# Fitting a nanobody to a greasy helix with acidic edges

How can a binder cover an oily patch without stranding the charges around it? This site, on a response regulator from *Lichenicola cladoniae*, combines a helix rich in leucine and methionine with nearby glutamates and aspartates. Burying nonpolar atoms is generally favorable, but a carboxylate that loses its water needs another partner.

Target sequence: MTKFGPRVLVADDEGLVLMVMAMALEDAGYEVLTACDGAEALALIEHPDQIRLVVTDINMPAFNGFDVAKRARERHPGLPIVFVTALPDQVYARVNGEPFHCLPKPFALQRLVTTVDEMLAEL

Starting nanobody: QVQLVESGGGSVQAGGSLRLSCAASGSTSSIDAMGWYRQAPGKQRELVAAIDSDGNTEYADFVKGRFTISRDNAKNTVYLQMNSLKPEDTAVYYCKAFRMRTRYDKDNNSYWGQGTQVTVSS

Folding the sequences together gives this model.
């Protein structure tokens, strides 16, 4: 098993949720970076090394998931984004015209992995 | 480096109980979570239970209510109390230590134990 699968970023301010999402993606073969708030997520996005996909919660303090997604796509045009949220209607009302996936909380971790696999397979 | 040593596996009849232990040593201050996985013959490895440094827990749907994960921070040890065991629980159980990576570095996200066999007879 190679330790250099595609690099993904996971951002969520709920530590256990962040942890189990990150563990599921690492088990699927991804190199996983984690951020517990939007500021940490933005710092990782600005690094010159490439991130292939972002999974982000929306309701985070300071910089929310929409802020993270906007900055990610400014830095890396076309970067795939997966939003995870208990309030999916906020995503559909806000993110028109750009491709994204939305996973309503609660979701099965297998569903997260499948979504990430499918999005990265299309690149 | 982190080393993980599992113990407590063995054979038990259906309905019985086992308690698994996983002791972590080495650079343990970087561990954010520990958990148990299992792998039955011909199946993929699957999460059983996880516990973070604050004591919050997560369980797979198939074991909720029968198994309990707990930790002793002073000993860097996690436990899996397995009650009401079924033949379907037969598998090699692996301990995992997980480090959330919040920066670009060369360190691993996770470390695995060697596994301990659990066999449940009908």
């Amino acid at each position: 098993m190679t330790k250099f699968g595609p690099r993904v970023l996971v951002a969520d301010d709920e530590g256990l949720v962040l942890m189990v999402m990150a563990m599921a993606l690492e088990d699927a073969g991804y190199e996983v970076l984690t951020a517990c708030d939007g500021a940490e997520a933005l710092a990782l996005i600005e690094h010159p090394d490439q991130i292939r996909l972002v999974v982000t919660d929306i309701n985070m303090p300071a910089f929310n998931g929409f802020d993270v997604a906007k900055r990610a796509r400014e830095r890396h045009p076309g970067l795939p984004i997966v939003f995870v949220t208990a309030l999916p209607d906020q995503v559909y009302a806000r993110v028109n015209g750009e491709p994204f996936h939305c996973l309503p909380k609660p979701f099965a971790l297998q569903r997260l992995v499948t979504t990430v696999d499918e999005m990265l397979a299309e690149l | 480096q982190v080393q993980l040593v599992e113990s407590g596996g063995g054979s038990v009849q259906a309905g019985g109980s086992l308690r698994l232990s996983c002791a972590a040593s080495g650079s343990t201050s970087s561990i954010d979570a520990m958990g148990w996985y299992r792998q039955a013959p011909g199946k993929q490895r699957e999460l059983v239970a996880a516990i973070d440094s604050d004591g919050n827990t997560e369980y797979a749907d198939f074991v909720k209510g029968r198994f309990t994960i707990s930790r002793d921070n002073a000993k860097n040890t996690v436990y899996l109390q397995m009650n009401s065991l079924k033949p379907e629980d037969t598998a090699v159980y692996y301990c995992k230590a997980f480090r959330m990576r919040t920066r670009y570095d060369k360190d691993n996200n996770s470390y695995w134990g060697q596994g301990t066999q659990v066999t449940v007879s009908s």

Residues are numbered sequentially along each chain, without an antibody numbering scheme. All structures and binding effects here were computed, and only experiments could confirm them. Each trial made one substitution in the parent sequence, the best design up to that point.

## 1. Phe98Val

After Phe98Val, the binder was predicted to suffer a large loss of affinity. Phe98, in the CDR3 loop, had rested against the target's Ala22, Met23 and Glu26. With valine, no reliable binding pose emerged, perhaps because such a short side chain could not span that stretch of helix. Phenylalanine stayed.

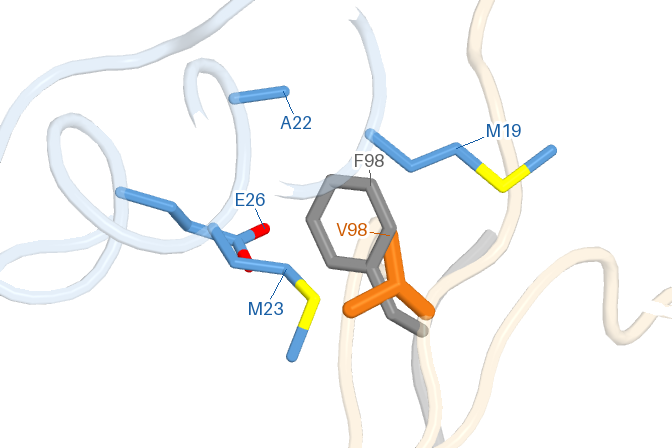
Phe98Val near target Met19, Ala22, Met23 and Glu26, with the old side chain in gray, the new one in orange and target residues in blue. Throughout, dashed lines are the polar contacts of just the one model drawn; the discussion ignores those that don't recur across predictions.

## 2. Thr102Arg

With Thr102Arg in place, the modelled binder bound about as well as its parent. This CDR3 threonine had only grazed the target's Thr34, Glu40 and Leu44. Arginine leaned on the target's Cys36 but formed no salt bridge with Glu40, and it was not kept.

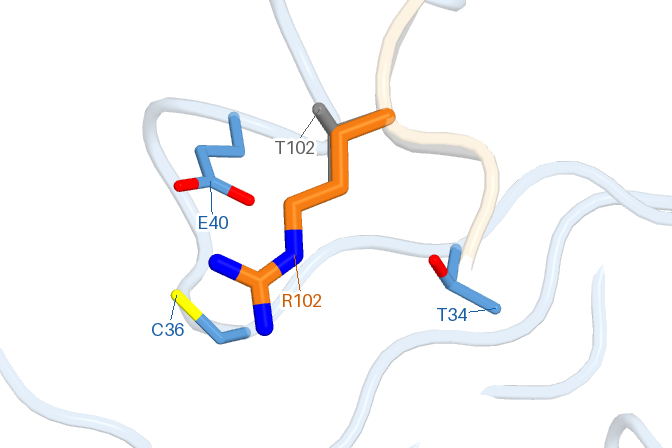
Thr102Arg with target Thr34, Cys36 and Glu40.

## 3. Thr102Asp

Thr102Asp was expected to leave affinity essentially intact. Aspartate put a negative charge near the target's Glu40. Elsewhere, the binder's Asp32 gained contact with target Met19, while its Tyr37 lost hold of target Asp27. Since either charge was tolerated, electrostatics seemed to matter little at position 102. The parent sequence was unchanged.

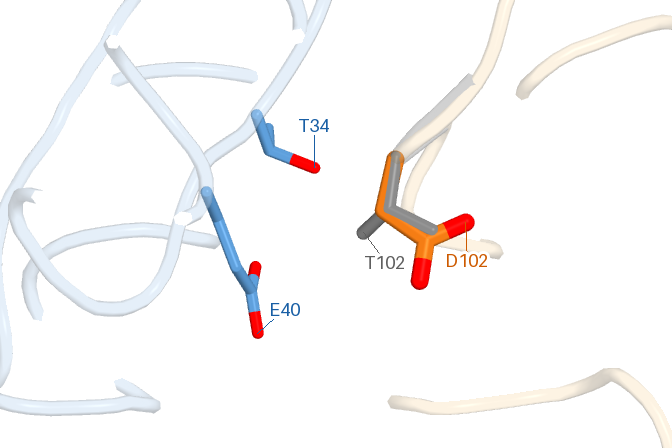
Thr102Asp with target Thr34 and Glu40.

## 4. Arg103Ser

After Arg103Ser, the binder showed a gain in predicted affinity. Both the old and new CDR3 side chains merely brushed the target's Leu33 and Leu44, so the contacts did not explain the result. Shedding a long, charged side chain with no partner on the target may have helped. Ser103 entered the parent sequence.

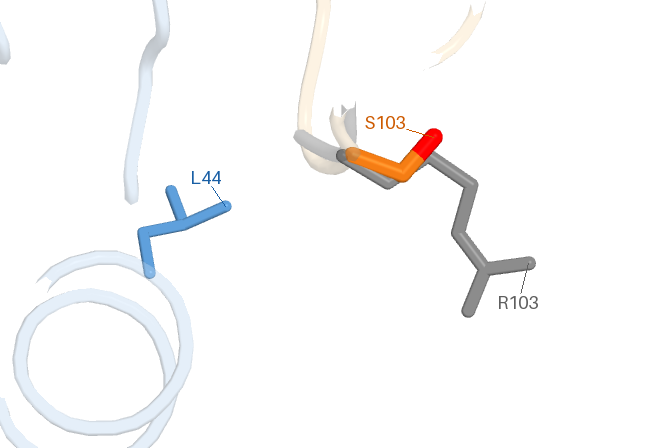
Arg103Ser beside target Leu44.

## 5. Tyr104Arg

With Tyr104Arg, the binder plausibly bound less well, according to the prediction. Tyr104, in CDR3, had nestled among the target's Arg7, Leu33, Leu44, His47 and Asp49 and hydrogen-bonded to the Leu44 backbone.

Arginine kept that bond, added one to His47 and formed a salt bridge with Asp49. However, it gave up the packing against both leucines and brought a positive charge close to Arg7. The new polar contacts apparently could not repay those costs, and tyrosine remained.

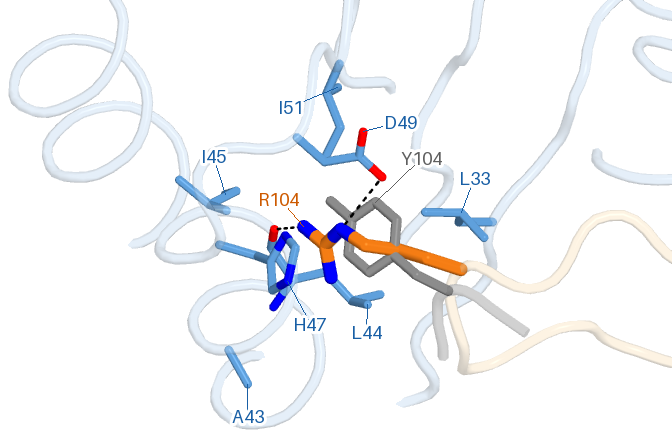
Tyr104Arg among target Leu33, Leu44, His47, Asp49 and Ile51.

## 6. Asn109Thr

Asn109Thr was expected to raise affinity greatly. In the parent, this CDR3 asparagine lay against the target's Glu26, whereas threonine hydrogen-bonded to it. A short hydroxyl-bearing side chain may be well placed to satisfy that carboxylate. The gain came even though the binder's Arg101 lost its salt bridge to target Glu31. Thr109 was carried forward alongside Ser103.

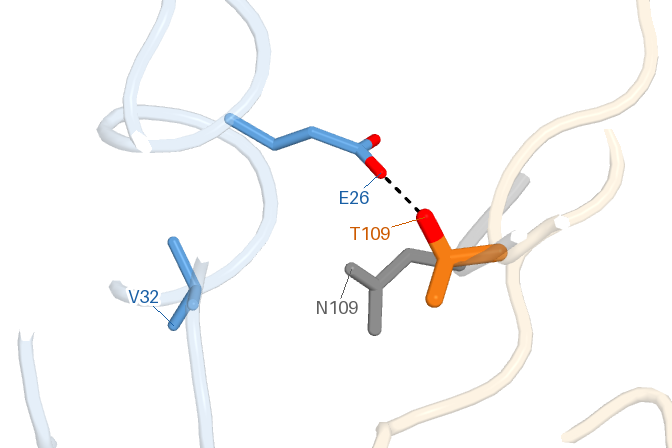
Asn109Thr with target Glu26 and Val32.

## 7. Tyr104Arg with Thr109 present

After Tyr104Arg in the updated parent, the binder showed a steep drop in computed affinity. This time arginine found no stable contact to replace the tyrosine's packing and hydrogen bond, and the binder shifted on the target. Its Tyr37 left target Asp27, and its Asp52 replaced Asn56 against target Leu16. The ring appeared to help anchor the whole pose, and it was retained.

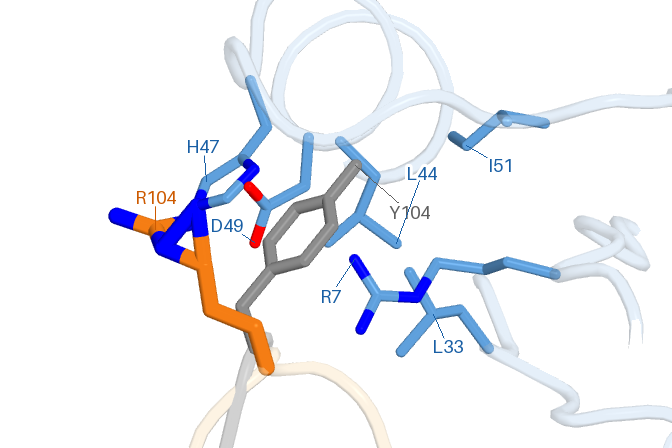
Tyr104Arg with target Arg7, Leu33, Leu44, His47, Asp49 and Ile51.

## 8. Thr102Ala

With Thr102Ala in place, the binder was predicted to bind far more weakly. Alanine, like threonine, hardly met the target's Thr34 and Leu44, so local contacts offered no explanation. Farther away, the binder's Tyr37 lost target Met23 and Asp27, while its Leu47 reached Val20 and its Arg101 regained Glu31.

An effect on loop shape was possible, although arginine and aspartate had both been tolerated here in an earlier parent. Thr102 stayed.

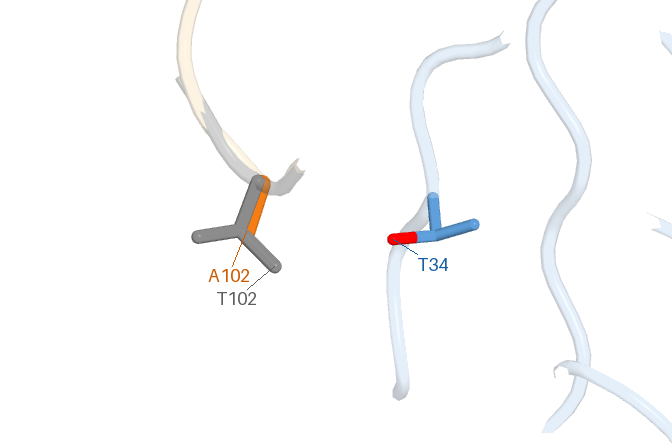
Thr102Ala beside target Thr34.

## 9. Phe98Arg

Phe98Arg was expected to lower affinity sharply. In this parent, the ring covered the target's Met19, Ala22, Met23 and Glu26. Arginine could in principle have paired with the glutamate, yet no dependable pose was found. A flexible, charged side chain was probably a poor cover for this mostly nonpolar patch, and it was discarded.

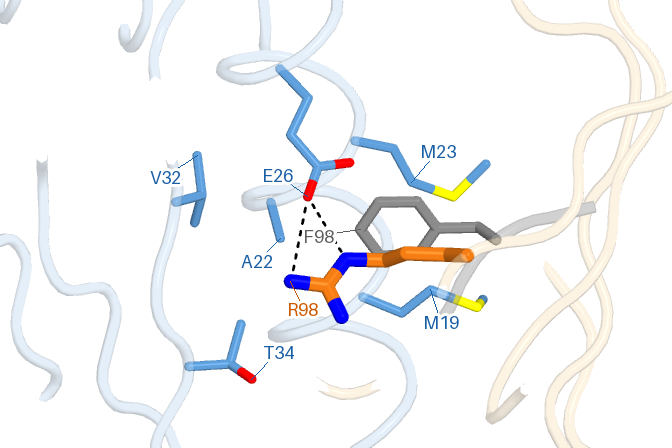
Phe98Arg near target Met19, Ala22, Met23 and Glu26.

## 10. Phe98Leu

After Phe98Leu, the binder showed a large loss in modelled affinity. Leucine held on to target Met23 but no longer reached Met19, Ala22 or Glu26, and the binder's Asn56 slipped off target Leu16. Together with the valine result, this suggested that hydrophobicity alone was insufficient and that the position needed the breadth of a ring. Leucine was rejected.

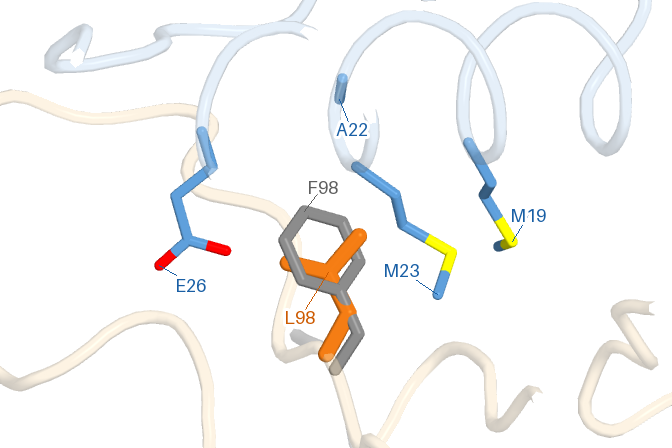
Phe98Leu with target Met19, Ala22, Met23 and Glu26.

## 11. Asp32Ile

With Asp32Ile, the prediction was for much weaker binding. Asp32, in CDR1, had only skimmed the target's Met19. Isoleucine might seem a natural neighbor for methionine, but the variant yielded no trustworthy pose. That faint contact could not account for the loss, and one possibility was that aspartate supported the binder's own loop structure. Asp32 was retained.

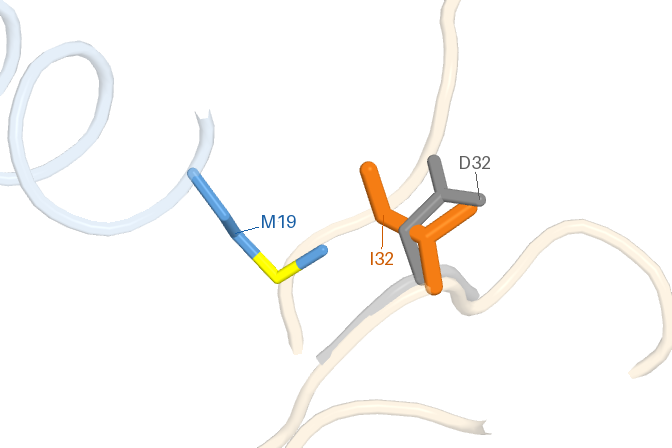
Asp32Ile near target Met19, with the variant laid onto the earlier design's pose.

## 12. Thr109Tyr

Thr109Tyr was expected to reduce affinity substantially. Tyrosine packed against the target's Glu26 and hydrogen-bonded to its Val32 backbone, but threonine's bond to Glu26 disappeared. Of the three residues tried here, only threonine made that bond, which supported the idea that the hydroxyl's placement mattered more than added bulk. Thr109 remained.

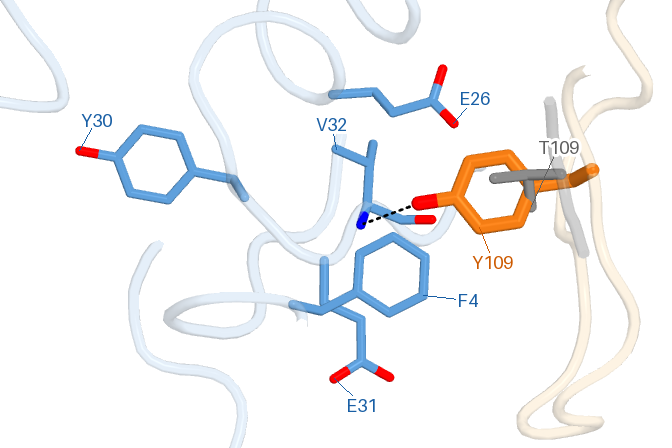
Thr109Tyr with target Phe4, Glu26, Tyr30, Glu31 and Val32.

## 13. Tyr104Phe

After Tyr104Phe, the binder was predicted to lose affinity relative to its parent. Phenylalanine preserved all the ring's packing partners and added the target's Ile51. Without a hydroxyl, though, it could not hydrogen-bond to the target's Leu44 backbone. Arginine had kept that bond in trial 5 while losing packing, so the site seemed to want both. Tyr104 stayed.

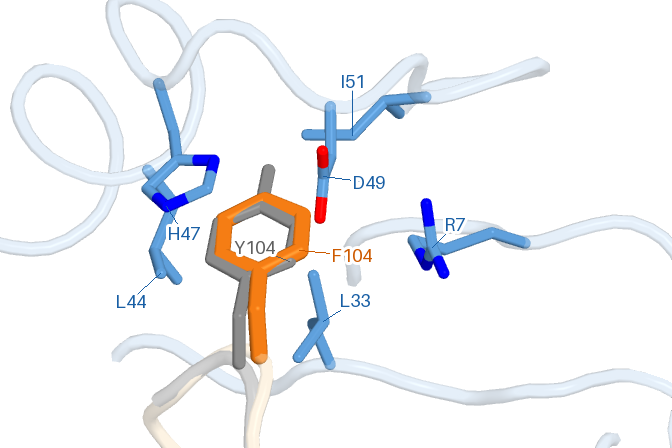
Tyr104Phe among target Arg7, Leu33, Leu44, His47, Asp49 and Ile51.

## 14. Phe98Tyr

With Phe98Tyr in place, the modelled binder bound better. Tyrosine maintained the packing on target Met19, Ala22, Met23 and Glu26 and added a hydrogen bond to Glu26, plausibly satisfying both the oily surface and its acidic edge.

Other contacts moved too. The binder's Leu47, Asp52 and Met100 picked up target Val20, Leu16 and Cys36, respectively, while its Tyr37 released Met23 and Asp27. The new hydrogen bond may therefore have been only part of the gain. Tyr98 joined the parent sequence.

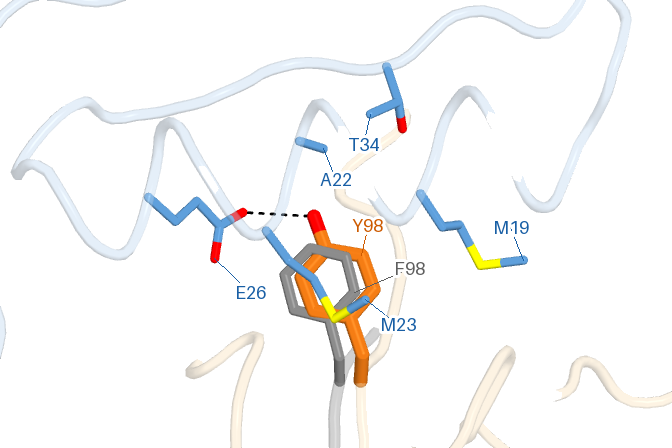
Phe98Tyr with target Met19, Ala22, Met23, Glu26 and Thr34.

## 15. Met100Leu

Met100Leu was expected to lower affinity markedly. This CDR3 methionine had touched the target's Met19 and Cys36. Leucine kept Met19 but exchanged Cys36 for Leu18 and Thr34. Meanwhile, the binder's Asp52, Arg101 and Thr109 lost packing against target Leu16, Val32 and Glu26, respectively. A branched side chain may have fitted less easily than flexible methionine, unsettling contacts elsewhere. Met100 was kept.

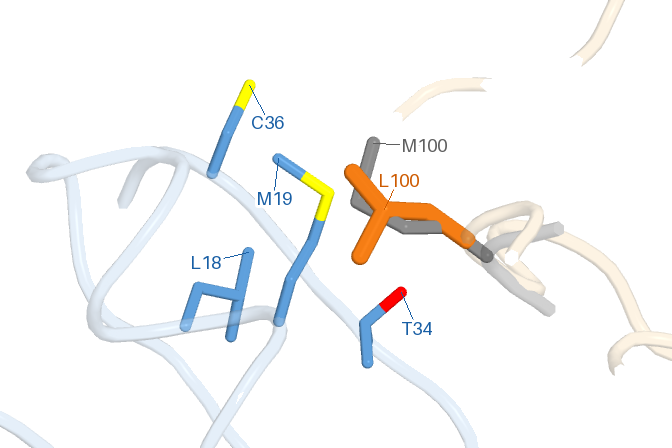
Met100Leu with target Leu18, Met19, Thr34 and Cys36.

## What this target wants

The best design combined Arg103Ser, Asn109Thr and Phe98Tyr. It had a confidently modelled interface and was predicted to bind far better than the starting nanobody.

Final sequence: QVQLVESGGGSVQAGGSLRLSCAASGSTSSIDAMGWYRQAPGKQRELVAAIDSDGNTEYADFVKGRFTISRDNAKNTVYLQMNSLKPEDTAVYYCKAYRMRTSYDKDNTSYWGQGTQVTVSS

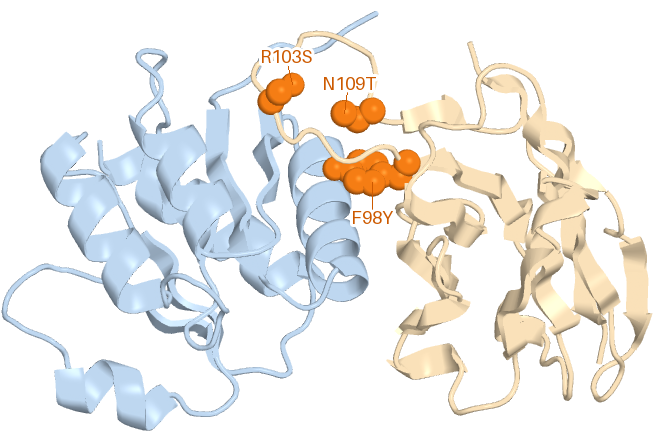
The whole final complex, with the target in pale blue, the binder in pale orange and the side chains that differ from the start as orange spheres.

The predictions favored an interface carried largely by CDR3. At binder position 98, they preferred an aromatic ring across the target's Met19, Ala22 and Met23, ideally tyrosine, which also bonded to Glu26. At 109, they favored a compact threonine bonding to that same glutamate. At 104, they favored tyrosine for both its packing and its bond to the target's Leu44 backbone. Methionine did better than leucine at 100, and serine better than arginine at 103.

Around this core, the binder's Arg101 paired its backbone with target Thr34, and its Lys96 and Lys106 formed salt bridges with target Asp27 and Glu31, though none of these three was varied. The salt bridge from Arg101 to Glu31 was a poor guide, since it reappeared in several variants predicted to bind worse.

The predictions argued against replacing either ring with an aliphatic residue or arginine wherever that was tried, and against a bulky ring at 109. They also warned against treating light contacts as free to change, given the results for Asp32Ile and Thr102Ala. Above all, they favored side chains that covered nonpolar surface while offering a well-placed hydroxyl to its polar rim.